User: The target is Snapin, a SNARE-associated protein: MSLPIRCKMAVPVSPGRDVFAEGLLELLKPAVQQLDCHVHAVRESQVDLREHIDNLASELCKINEDQKVALDLDPYVKKLLNARRRVVLVNNILQNAQERLRRLNHSVAKETARRRAMLESGAHHSPTSPNK

The starting minibinder is: SSSSSDALVAIASDLKDILEDLFAFLPKYKNKKFFSDDDDDDDDDEDEFQERLNVALDQLEAIKKGISKASSDSSSIEDLSELYDEAADAISSQ

Advisor: All outcomes here are predictions drawn from modeled target–binder complexes, so neither structures nor binding have been measured.

User: Is the binder variant with F35M and R52L predicted to bind worse?

Advisor: Yes, worse. It trades an aromatic ring in the binder's loop for a flexible chain and removes a positive charge from helix 2. Neither it nor the starting design has a reliable placement on Snapin, so contacts cannot explain the decline.

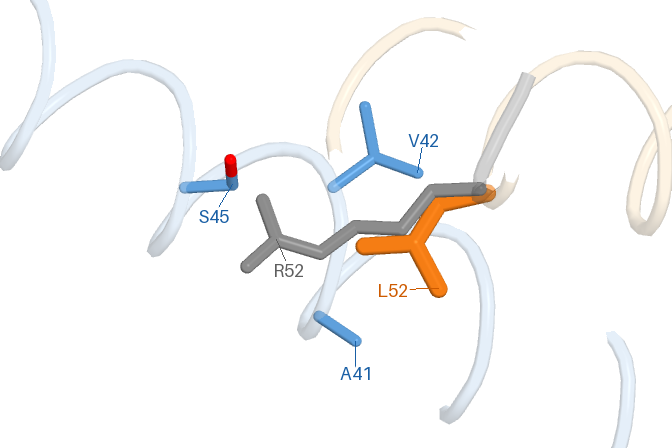
R52L near target A41, V42 and S45, with the old binder overlaid on the new pose (old side chain gray, new orange, target blue). These views use one predicted model apiece and draw its polar contacts as dashes; only those that persist from model to model count as bonds in the text.

User: Tighter or looser predicted binding after L53I and A56L?

Advisor: Looser. Helix 2 gains bulk at 56 and, at 53, a branch near the backbone, which helices generally tolerate less well. The docking remains uncertain.

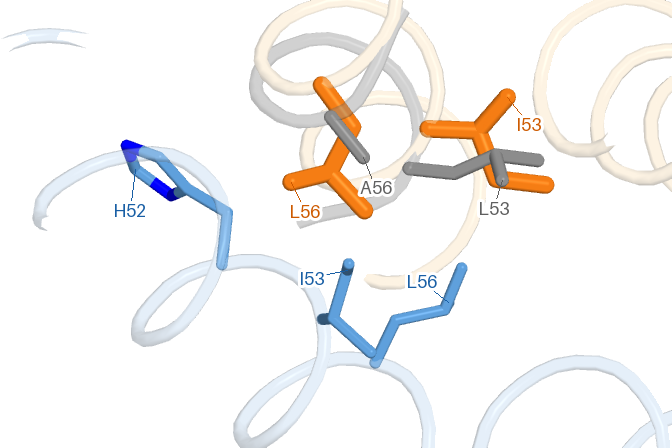
L53I and A56L near target H52, I53 and L56, old binder overlaid.

User: What is the expected affinity change for A56G with I91M?

Advisor: A decrease. Both substitutions add flexibility in helix 2, and glycine may weaken the helix, but there is no dependable complex to check that against.

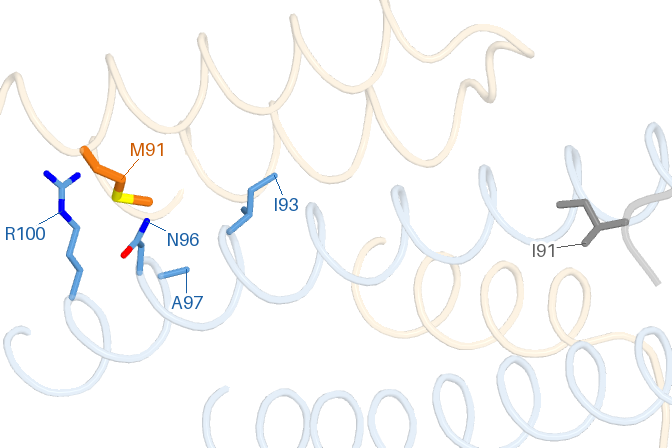
I91M near target I93, N96, A97 and R100, old binder overlaid.

User: Choose one predicted label for F49L with Y84F: beneficial, detrimental, or neutral.

Advisor: Detrimental. Helix 2 loses a ring at 49 and a hydroxyl at 84. With the binder's position unresolved, I can't tie either loss to a target residue.

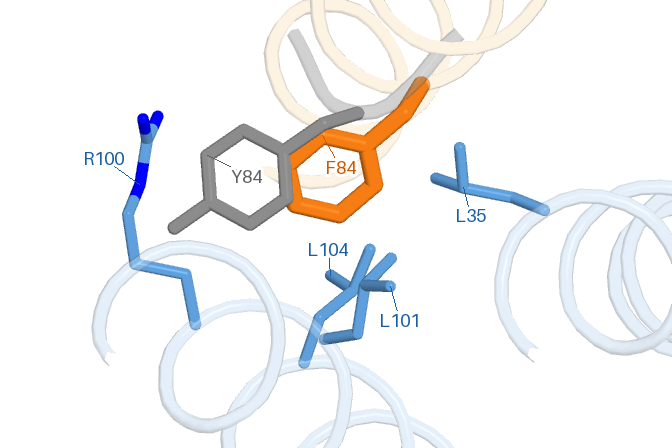
Y84F near target L35, R100, L101 and L104.

User: Going by the predictions, would I regret ordering L22I with A62S?

Advisor: Probably; modeled binding gets worse. Position 22 in helix 1 changes shape, and 62 in helix 2 becomes polar. Both new residues favor helices less, though the cause is unclear without a settled pose.

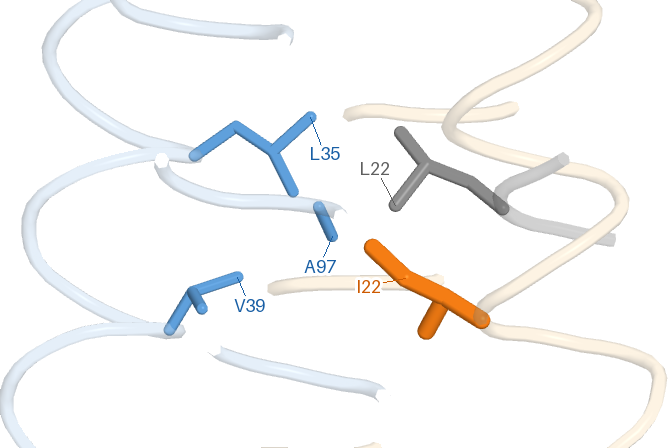
L22I near target L35, V39 and A97, old binder overlaid.

User: Is the I11F and L22Y variant expected to bind worse?

Advisor: Yes, worse. Two aliphatic side chains in helix 1 become larger rings, and the extra surface brings no well-defined interface.

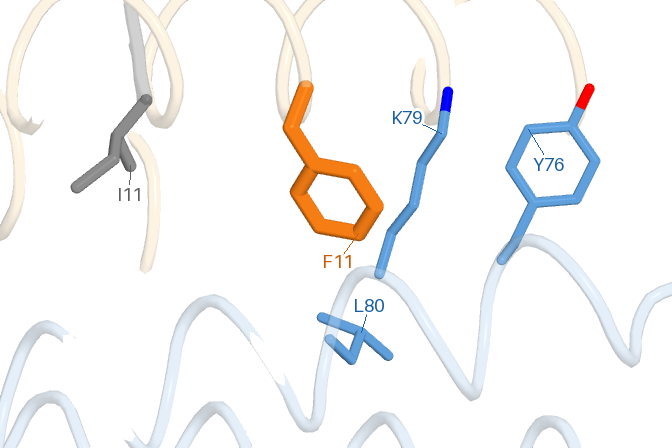
I11F near target Y76, K79 and L80, old binder overlaid.

User: Is modeled binding tighter or looser after D14S and F35L?

Advisor: Looser. Helix 1 gives up a negative charge and the loop gives up a ring. No trustworthy contacts show which matters.

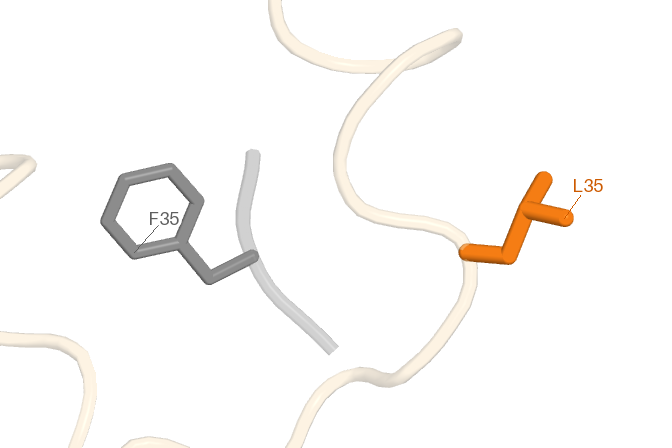
F35L, old binder overlaid, with no target residue close enough to draw.

User: What affinity change is expected from L22R with L83P?

Advisor: A decrease. Arginine puts a charge at a hydrophobic position in helix 1, and proline interrupts backbone hydrogen bonding in helix 2. Either could disturb the fold, but the docking is too uncertain to say.

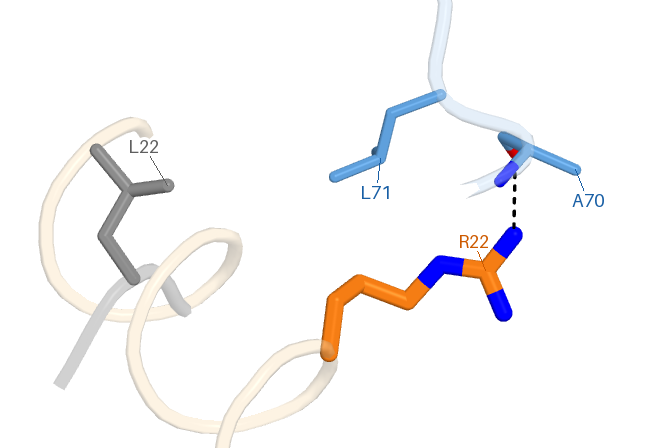
L22R near target A70 and L71, old binder overlaid.

User: Are F35Y and R52Q together predicted to be beneficial, detrimental, or neutral?

Advisor: Detrimental. The loop's ring gains a hydroxyl, while 52 in helix 2 stays polar but loses its charge. Again there is no clear binding mode to interpret.

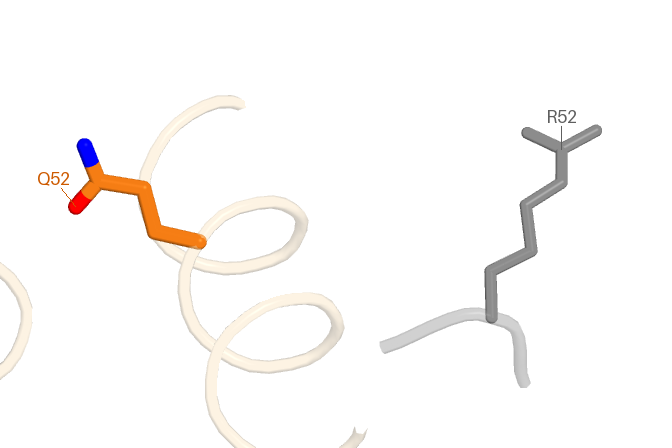
R52Q, old binder overlaid, with no target residue close enough to draw.

User: Is F49Y with I67W something I'd regret ordering, binding-wise?

Advisor: Probably; predicted binding drops. Helix 2 gains a hydroxyl and a bulky indole, and the binder still finds no definite place on the target.

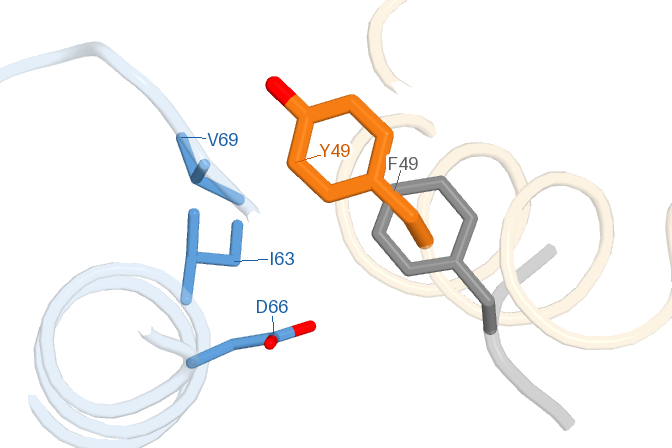
F49Y near target I63, D66 and V69.

User: Is the I18T and I63Q variant predicted to bind worse?

Advisor: Yes, worse. Each helix swaps an isoleucine for a polar residue, which may cost hydrophobic packing, though the pose is too doubtful to show it. The starting sequence remains the best design so far.

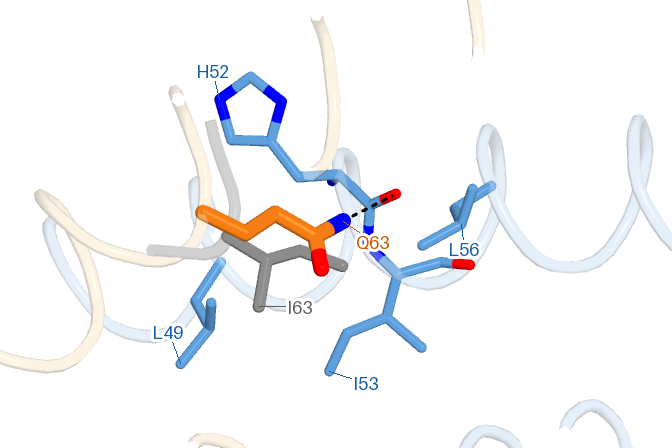
I63Q near target L49, H52, I53 and L56.

User: Tighter or looser predicted binding after P27K and I63V?

Advisor: Much tighter, and the complex is now modeled with confidence. V63 in helix 2 rests against target H52, I53 and L56, a largely hydrophobic patch that plausibly suits valine better than the glutamine tried earlier.

K27 makes no consistent target contact, but replacing proline may steady helix 1. Neither substitution is tested alone, so the credit can't be divided. Both carry forward in the best design so far.

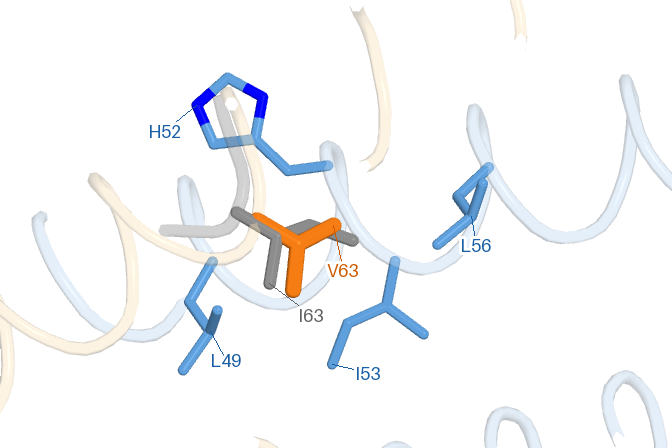
I63V near target L49, H52, I53 and L56.

User: On that design, what is the expected affinity change for L15W with Y84Q?

Advisor: A large decrease, and the pose becomes unreliable. Before the change, L15 in helix 1 fits against target I53 and A83, and Y84 in helix 2 lies on target L35, L101 and L104. Tryptophan may crowd the first site, while glutamine offers the three leucines much less nonpolar surface.

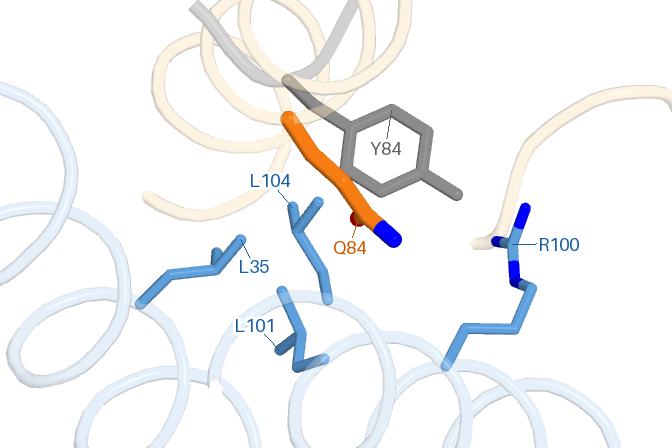
Y84Q near target L35, R100, L101 and L104.

User: Choose one predicted label for L22N with L26M: beneficial, detrimental, or neutral.

Advisor: Strongly detrimental, with no dependable docking left. In helix 1, L22 nestles among target L56, L60 and Y76, while L26 only grazes target L60 and L73. Polar asparagine seems a poor match for that hydrophobic cluster. Isoleucine, tyrosine and arginine at 22 also appear in losing variants, so leucine may fit particularly well, although each comes with a second substitution.

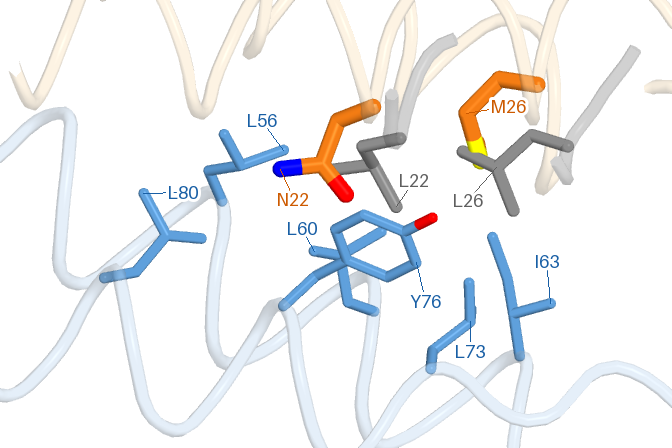
L22N and L26M near target L56, L60, L73 and Y76.

User: Going by the predictions, would I regret ordering F34W with D73M?

Advisor: Not really; modeled binding is about the same. In the loop, W34 keeps phenylalanine's contact with target V69 and also reaches target L71. In helix 2, M73 keeps the contact with target V42 and adds A41 and S45, but loses the backbone hydrogen bond between D73 and target H38.

Elsewhere, binder F35 lets go of target V69, and binder Y84 of target L104. Gains and losses may cancel, and neither substitution is kept.

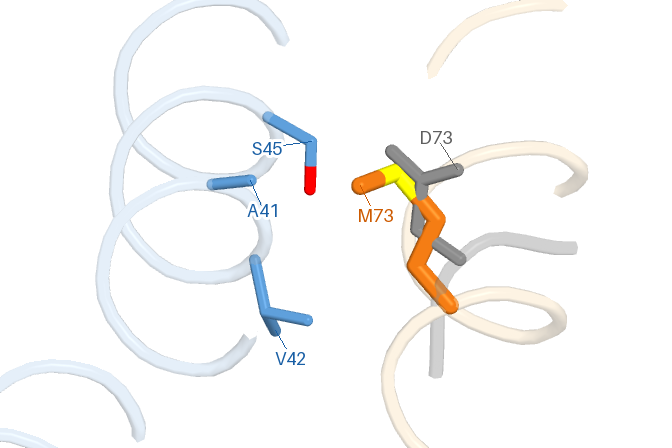
D73M near target A41, V42 and S45.

User: Is the L26F and K69N variant expected to bind worse?

Advisor: Yes, far worse, and its placement is uncertain. Beforehand, L26 in helix 1 just brushes target L60 and L73, and K69 in helix 2 leans on target S45. A rigid ring may not fit at 26, or the shorter asparagine may lose that contact and weaken its helix. These modest contacts don't clearly explain so large a drop.

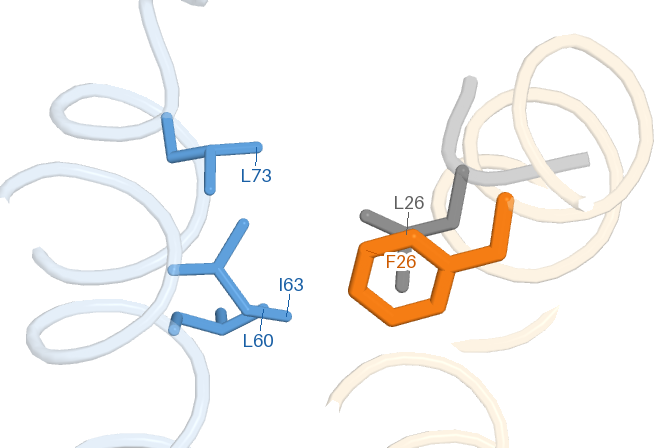
L26F near target L60, I63 and L73.

User: Tighter or looser predicted binding after S4L and A87L?

Advisor: Tighter. In helix 1, S4 touches only target I93, whereas L4 covers I93 and L94. In helix 2, A87 touches target L28, whereas L87 meets V32 and L104 instead. Binder L8 also gains target Q46 and V90, and binder I11 gains V90, though binder Y84 loses target L35.

The longer nonpolar side chains probably cover these hydrophobic patches more fully, but their separate shares are unknown. Both are kept.

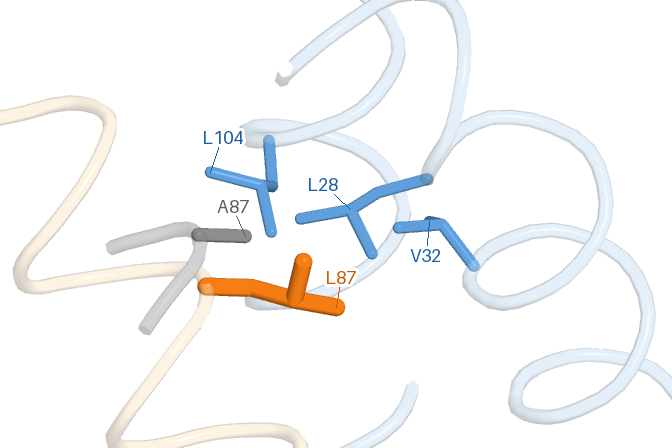
A87L near target L28, V32 and L104.

User: Which design is best overall?

Advisor: The one with S4L, P27K, I63V and A87L, predicted to bind far better than the start: SSSLSDALVAIASDLKDILEDLFAFLKKYKNKKFFSDDDDDDDDDEDEFQERLNVALDQLEAVKKGISKASSDSSSIEDLSELYDELADAISSQ

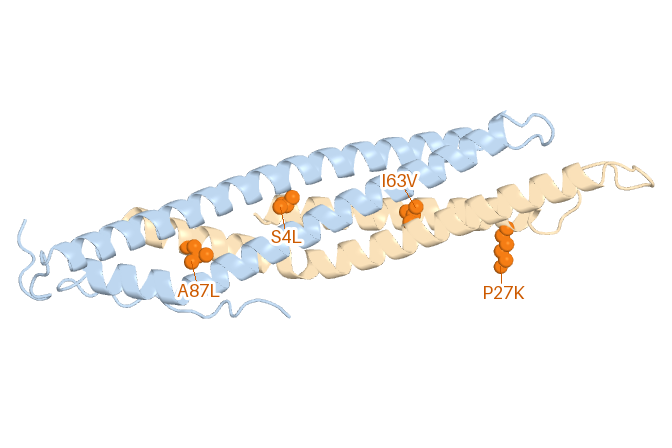
The final complex, with the target pale blue, the binder pale orange and the side chains that differ from the start as orange spheres.

User: What does this target want from a binder?

Advisor: The predictions favor a long hydrophobic face across both binder helices. On helix 1, that means aliphatic side chains: L4, L8 and I11 along the target stretch from R86 to L94, L15 against target L49, I53 and A83, I18 against K79 and L80, and L22 against L56, L60 and Y76.

On helix 2, compact V63 meets target H52, I53 and L56, while binder L80, L83, Y84, L87 and I91 cover target V32, L35, V39, L104 and V108. The binder's aromatic F25, Y29, F34, F35 and F49 gather around target V69, L71 and L73.

Polar contacts complete the modeled interface. Binder D14, D45 and R52 form salt bridges with target R86, K68 and D66, respectively, and binder D73 hydrogen-bonds to target S45.

The predictions lean against proline within the helices, polar residues at 18, 22, 63 or 84, and bulky rings at 11, 15, 22 or 26. Because every variant carries two substitutions, these position-by-position preferences remain inferences.